# A nanobody on the strands and loop of YtfP

The surface that this nanobody covered on YtfP, a gamma-glutamylcyclotransferase family protein from Escherichia coli, had two parts. One was a stretch of β-strands offering backbone groups, hydrophobic side chains and charges of both signs. The other was a neighbouring loop that presented a proline and a tyrosine. All structures and binding effects described here were predicted by computation, not measured in experiments.

Target sequence: MRIFVYGSLRHKQGNSHWMTNAQLLGDFSIDNYQLYSLGHYPGAVPGNGTVHGEVYRIDNATLAELDALRTRGGEYARQLIQTPYGSAWMYVYQRPVDGLKLIESGDWLDRDK

Starting nanobody: QVQLQESGGGLVQAGGSLRLSCTTSGFTFSRAIHSWFRQAPGEEREFVGAINRDDGRTDYADSVKGRFTISRDNAKNTFYLQMNSLKTEDTAVYYCAAYTIGYEPGRRSRFYWGQGTQVTVSS

In silico complex, binder last:
């Protein structure tokens, strides 16, 4: 199974250790989402923009660990998206974004701009 | 005027081989992710395999892994699907696809699709 990650789980980012057993397939960007900063990690929500990230092949054990990390308290929910690498899971932010910093580039790596 | 055109489809007996080609134009070939999909009658379009744009890393659906190989020729703007040890379950219309990424603000990412080529595997 596959996952699209757009924040701290990306390679060379602060939570990339959760992806140690995942196989990077390549980069990808999804339209019709906007990216907001939550401080140490981002949230993507539906909107008129583009979010950039990476697609990985993962196993069920990794998916279960990521679910425990990302879905506690209802902060994120998994959604199935289509990618050039096949179908992939995406964690979509579920809470209001009012007052959060919009990352206009759609790329977490450019968040300090 | 992006164009993708599949060729190489046809009728083949089970256990045989075919090589599909996808010739492309109208976009920067080396900056796109190149993929093969297929669709059997009454089924949803199914991922077959992809080759990424950076280091040429490939990935395949489990149903074809070890039998199918994707390759590309950047000089010819063409990528291929070599299909070996074909099974009747591989019967489908095969589509090539290219995915371009818009990294600049306001630029969209896009799928481009070929018209499809029929592959029929007889027992």
């Amino acid at each position: 199974m596959r996952i699209f990650v757009y924040g701290s789980l990306r390679h060379k980012q602060g939570n990339s250790h959760w992806m140690t057993n995942a196989q990077l397939l390549g980069d990808f960007s999804i339209d019709n989402y906007q990216l907001y900063s939550l401080g140490h990690y981002p949230g993507a929500v539906p909107g008129n923009g583009t979010v950039h990230g990476e697609v990985y092949r993962i196993d069920n054990a990794t998916l279960a660990e990521l679910d425990a990390l990302r879905t506690r308290g209802g902060e994120y929910a998994r959604q199935l998206i289509q990618t050039p690498y096949g179908s992939a899971w995406m964690y979509v932010y579920q809470r209001p974004v009012d007052g959060l910093k919009l990352i206009e580039s759609g790329d977490w790596l450019d968040r300090d701009k | 005027q992006v164009q993708l055109q599949e060729s190489g489809g046809g009728l083949v007996q089970a256990g045989g081989s075919l090589r599909l080609s996808c010739t492309t134009s109208g976009f920067t070939f080396s900056r796109a992710i190149h993929s093969w999909f297929r669709q059997a009658p009454g089924e949803e379009r199914e991922f077959v395999g992809a080759i990424n744009r950076d280091d040429g890393r490939t990935d395949y659906a489990d149903s074809v892994k070890g039998r199918f190989t994707i390759s590309r020729d950047n000089a010819k703007n063409t990528f291929y699907l070599q299909m070996n040890s074909l099974k009747t379950e591989d019967t489908a219309v095969y589509y090539c696809a290219a995915y371009t990424i818009g990294y600049e603000p306001g630029r969209r990412s896009r799928f481009y699709w070929g018209q499809g080529t029929q592959v029929t595997v007889s027992s």

Residues are numbered sequentially along each chain, not by an antibody scheme. Every mutation was made in the binder, and each trial was compared with the parent sequence, the best design up to that point.

## CDR2 and CDR3 along the strands

Trial 1 combined p.Arg57Leu in CDR2 with p.Tyr99Thr in CDR3, and computed binding went down sharply. Binder Arg57 had hydrogen-bonded to the backbone of target Leu24, while Tyr99 had rested against target Phe28 and Pro84 and bonded to the backbone of Ser29. Leucine's side chain cannot donate a hydrogen bond, and threonine lacks tyrosine's reach. Either loss could have mattered, but the mutant could not be placed reliably on the target.

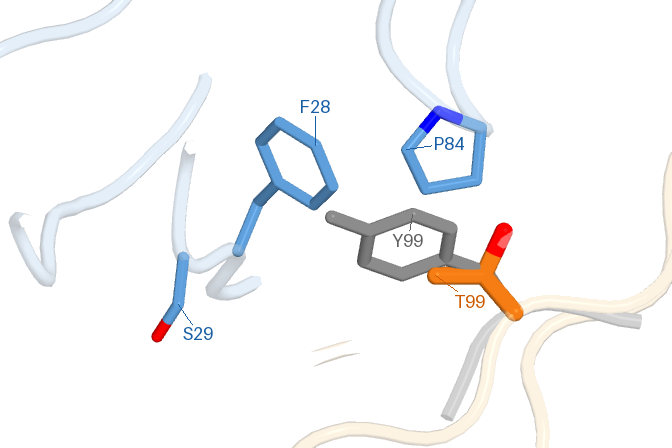
The p.Tyr99Thr site beside target Phe28, Ser29 and Pro84, with the old side chain gray, the new one orange and target residues blue. The close-ups each come from a single predicted structure, whose polar contacts are dashed; a bond that most other predictions lack is treated as absent in the text.

In trial 2, p.Ala50Met and p.Arg53Lys, both in CDR2, sent computed binding far down. Ala50 had fitted against target Tyr85, whereas the larger methionine only grazed that ring and Pro84. Lysine kept the positive charge of Arg53 but lost its salt bridge to target Asp27. The nanobody shifted, bringing its framework against target Gln82, and the effects of the two mutations could not be separated.

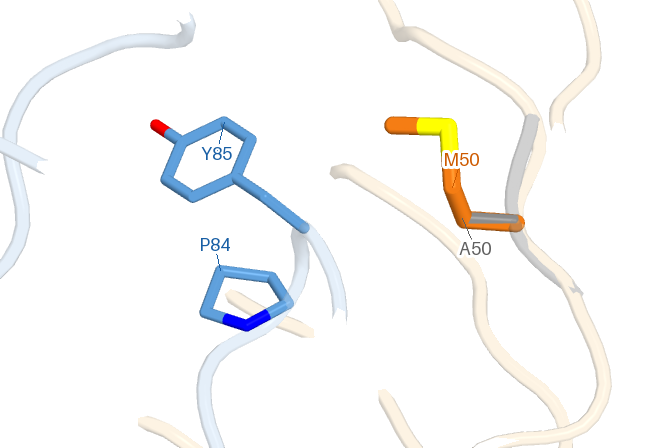
The p.Ala50Met site near target Pro84 and Tyr85, with the old binder superimposed on the new pose.

## Around target Asp27 and Asp31

Trial 3 made p.Arg108Lys in CDR3, and computed binding held roughly steady. Arginine had formed a salt bridge with target Asp31, while lysine merely lay against that residue. This bridge therefore appeared dispensable.

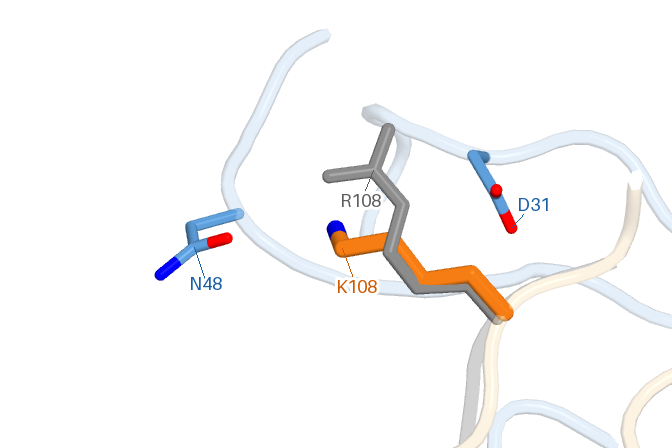
The p.Arg108Lys site with target Asp31 and Asn48.

When trial 4 paired p.Asp54Asn in CDR2 with p.Arg108Lys, computed binding went up, and both mutations entered the parent sequence. Binder Asp54 had held a negative charge close to target Asp27. Asparagine, similar in size but neutral, hydrogen-bonded to that residue's backbone instead, while Lys108 again touched target Asp31 without a salt bridge. Because lysine alone had changed little, relief of charge repulsion probably supplied much of the gain.

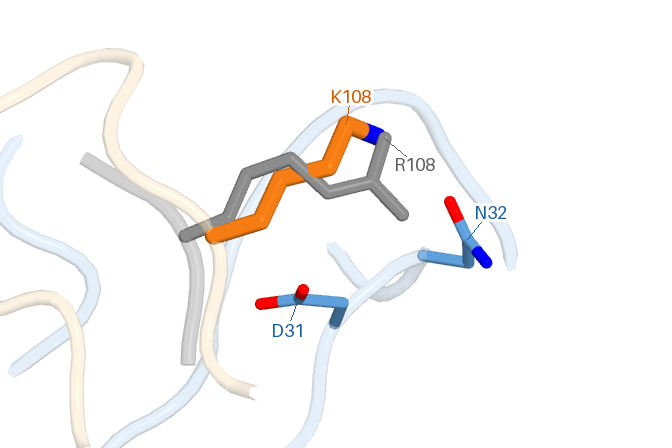
The p.Arg108Lys site with target Asp31 and Asn32.

## CDR1 and the flanking loops

Trial 5 introduced p.Ile33Asn in CDR1 together with p.Arg57Leu. Computed binding fell steeply, and no dependable bound arrangement emerged. Ile33 had covered target Pro84 and Tyr85, whose rings are likely poor partners for a polar amide. However, binder Arg57 could no longer bond to the backbone of target Leu24 once replaced, so the cause remained ambiguous.

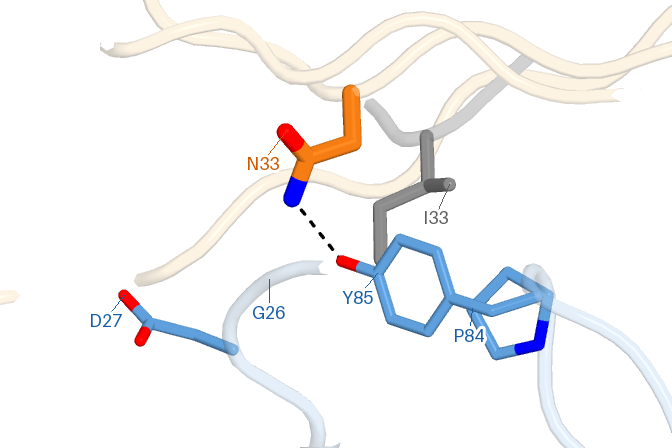
The p.Ile33Asn site among target Gly26, Asp27, Pro84 and Tyr85.

With the reversion p.Lys108Arg in trial 6, computed binding went down slightly. Arginine kept the contact with target Asp31 and added hydrogen bonds to target Asn48 and the Gly49 backbone. Elsewhere, binder Asn54 lost its bond to target Asp27, and binder Asp62 lost its salt bridge to target Arg57. Those losses may have outweighed the local gains, and lysine was retained.

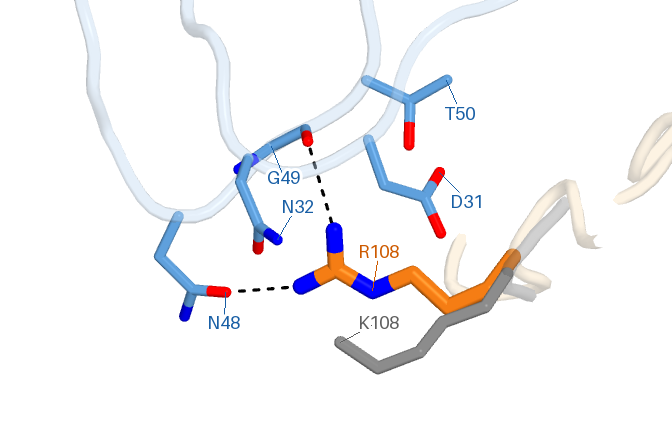
The p.Lys108Arg site with target Asp31, Asn48 and Gly49.

## CDR3 between strand and loop

Trial 7 joined p.Gly102Gln to p.Ser109Arg, and computed binding dropped a long way. Gly102 had only brushed target His52, and the backbone of Ser109 had hydrogen-bonded to target Asp31. The longer side chains may have crowded the interface or reshaped CDR3, but there was no trustworthy model of the complex to show this.

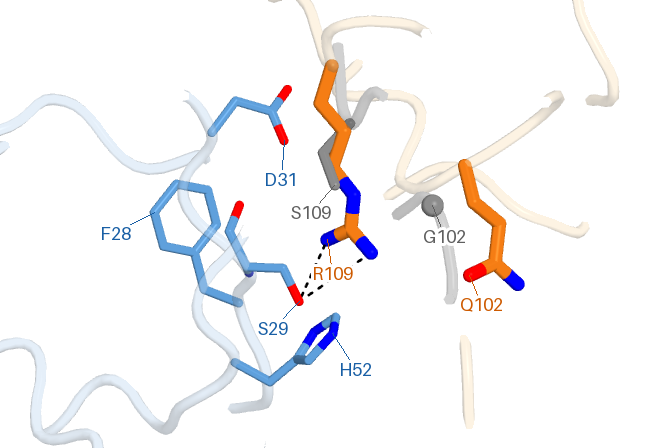
The p.Ser109Arg and p.Gly102Gln sites with target Phe28, Ser29, Asp31 and His52.

After p.Thr100Ile and p.Phe111Trp in trial 8, computed binding was essentially unchanged, and neither was carried forward. Binder position 100 made no lasting target contact with either side chain. Tryptophan lay against target Thr83 and Pro84 as phenylalanine had, suggesting room for a larger ring. Other contacts were traded: binder Lys108 gained a hydrogen bond to target Asn32, while binder Asn54 lost its bond to target Asp27.

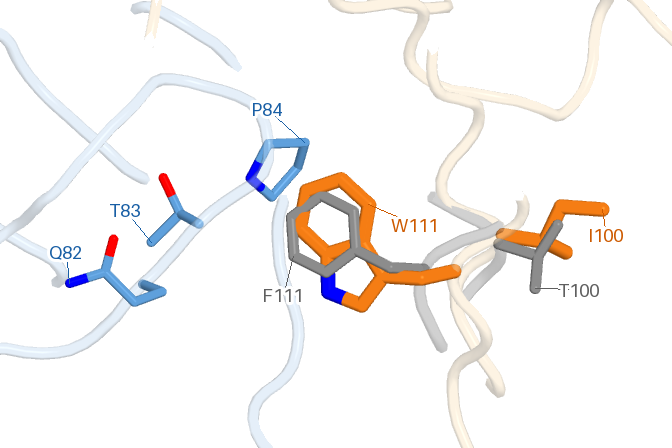
The p.Phe111Trp and p.Thr100Ile sites with target Gln82, Thr83 and Pro84.

## From target Asp27 to Pro84 and Tyr85

Trial 9 tested p.Arg53Lys alone, and computed binding went down heavily. The salt bridge to target Asp27 disappeared, as did the packing of binder Ile33 against target Pro84 and of binder Ala50 and Asn52 against target Tyr85. Arginine's longer reach and flat guanidinium group probably secured a geometry that lysine could not. This mutation could by itself have explained trial 2.

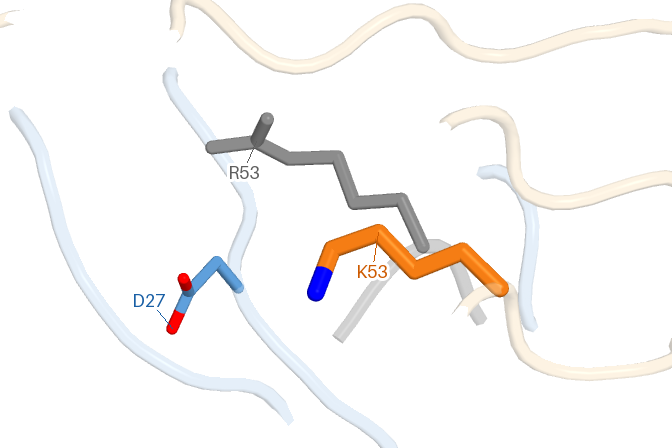
The p.Arg53Lys site with target Asp27.

In trial 10, p.Ile33Tyr brought a large fall in computed binding. Isoleucine had nestled against target Pro84 and Tyr85, but the tyrosine variant had no reliable placement. Its ring may have been too bulky for the space. Together with the less clear-cut trial 5, this suggested a preference for a compact, nonpolar side chain.

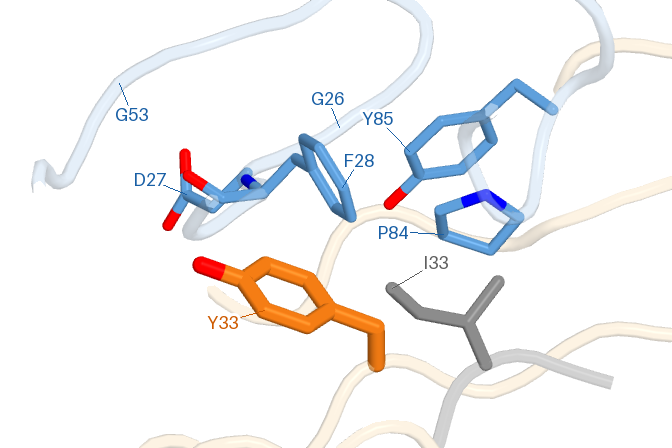
The p.Ile33Tyr site among target Asp27, Phe28, Pro84 and Tyr85.

## CDR3 at target Ser29 and Pro84

Trial 11 combined p.Tyr99Phe with p.Ser109Asn. Computed binding went up slightly, and both joined the parent sequence. Phe99 preserved the ring contacts with target Phe28 and Pro84 but, lacking a hydroxyl, gave up the bond to the backbone of target Ser29. Asn109 now bonded to that backbone and to target Asp31, while binder Lys108 left Asp31. The mutations may have complemented each other, with asparagine taking over tyrosine's polar role.

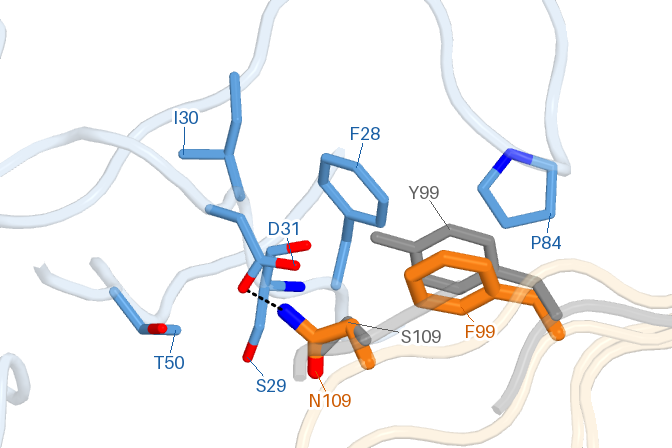
The p.Ser109Asn and p.Tyr99Phe sites with target Phe28, Ser29, Asp31 and Pro84.

With p.Phe99His and p.Asn109Ser in trial 12, computed binding went down. Histidine still met target Phe28 and Pro84, though with a smaller, more polar ring. Serine touched target Ser29 and bonded through its own backbone to target Asp31, but neither position now hydrogen-bonded to the Ser29 backbone. Poorer hydrophobic packing, the missing bond or both could have been responsible.

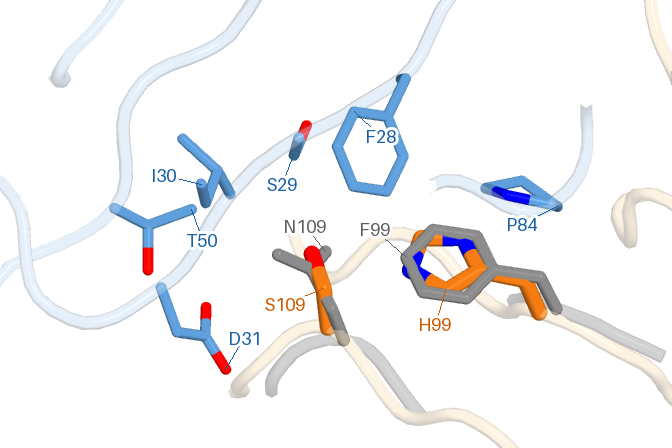
The p.Asn109Ser and p.Phe99His sites with target Phe28, Ser29, Asp31 and Pro84.

Trial 13 coupled p.Asn109Ser with p.Phe111Trp and left computed binding about level, so the parent sequence stood. Serine only skimmed target Ser29 and Asp31, where asparagine had made hydrogen bonds. Tryptophan maintained the contacts with target Thr83 and Pro84. Small opposing effects may have cancelled.

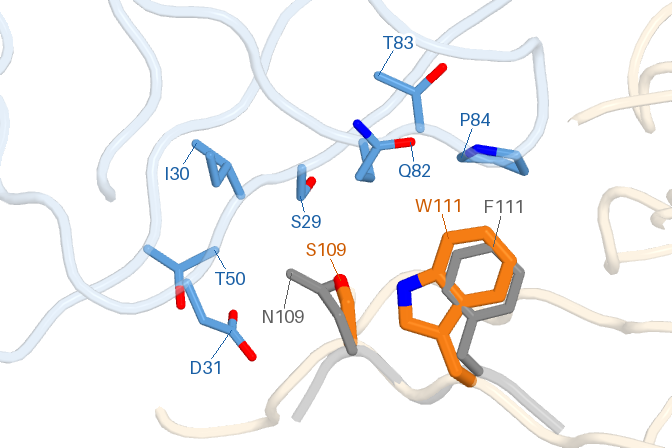
The p.Asn109Ser and p.Phe111Trp sites with target Ser29, Asp31, Thr83 and Pro84.

Made alone in trial 14, p.Phe111Trp nudged computed binding up and was kept. Its partners remained target Thr83 and Pro84, so no new contact explained the gain, although the broader ring may have covered them more fully. Such a small benefit could have been masked in trial 8 by the accompanying mutation or the different parent sequence. Comparison with trial 13 also suggested a slight advantage for Asn109 over serine.

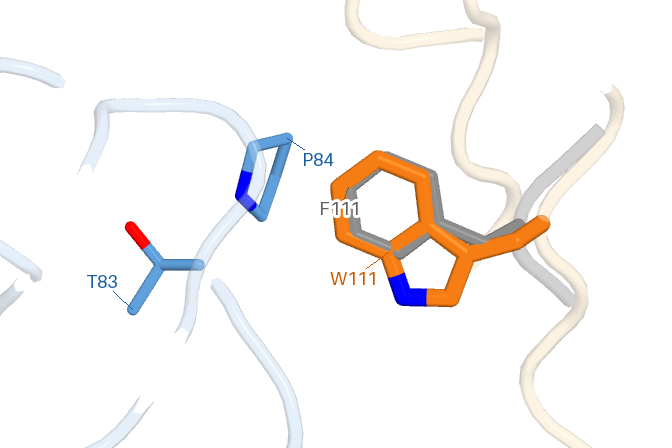
The p.Phe111Trp site with target Thr83 and Pro84.

## The whole interface

The best design came from trial 14 and carried p.Asp54Asn, p.Tyr99Phe, p.Arg108Lys, p.Ser109Asn and p.Phe111Trp. Its computed binding was far above that of the starting nanobody, and its interface was predicted with confidence.

Final nanobody: QVQLQESGGGLVQAGGSLRLSCTTSGFTFSRAIHSWFRQAPGEEREFVGAINRNDGRTDYADSVKGRFTISRDNAKNTFYLQMNSLKTEDTAVYYCAAFTIGYEPGRKNRWYWGQGTQVTVSS

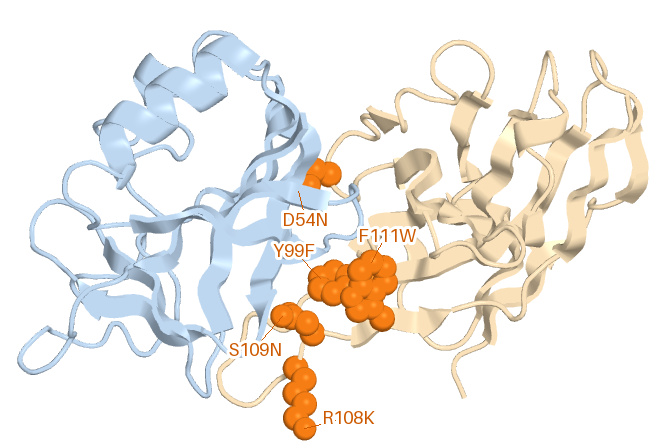
The final complex, with the target pale blue, the binder pale orange and side chains that differ from the start shown as orange spheres.

Around target Phe28 and the Thr83–Tyr85 loop, the predictions favored hydrophobic side chains matched to the available space: compact isoleucine at binder position 33, phenylalanine at 99 and, by a small margin, tryptophan at 111. Binder Phe47 and Ala50 completed this cover.

Along the strands, they favored specific polar partners. Target Asp27 was best served by arginine at binder position 53 and neutral asparagine at 54, and target Ser29 and Asp31 by the amide of Asn109. Asn54 had no steady contact in the final model, consistent with charge removal mattering more than its hydrogen bond. Lysine was slightly preferred at binder position 108 once Asn54 was present, though it too ended without a steady contact. Binder Asp59, never varied, kept its salt bridges to target Arg2 and Arg57.

The predictions argued against lysine at binder position 53, tyrosine at 33 and a negative charge at 54. Binder Asn33, Met50, Leu57, Thr99, His99, Gln102 and Arg109 appeared only in pairs that lowered computed binding, so they warranted caution without being individually to blame.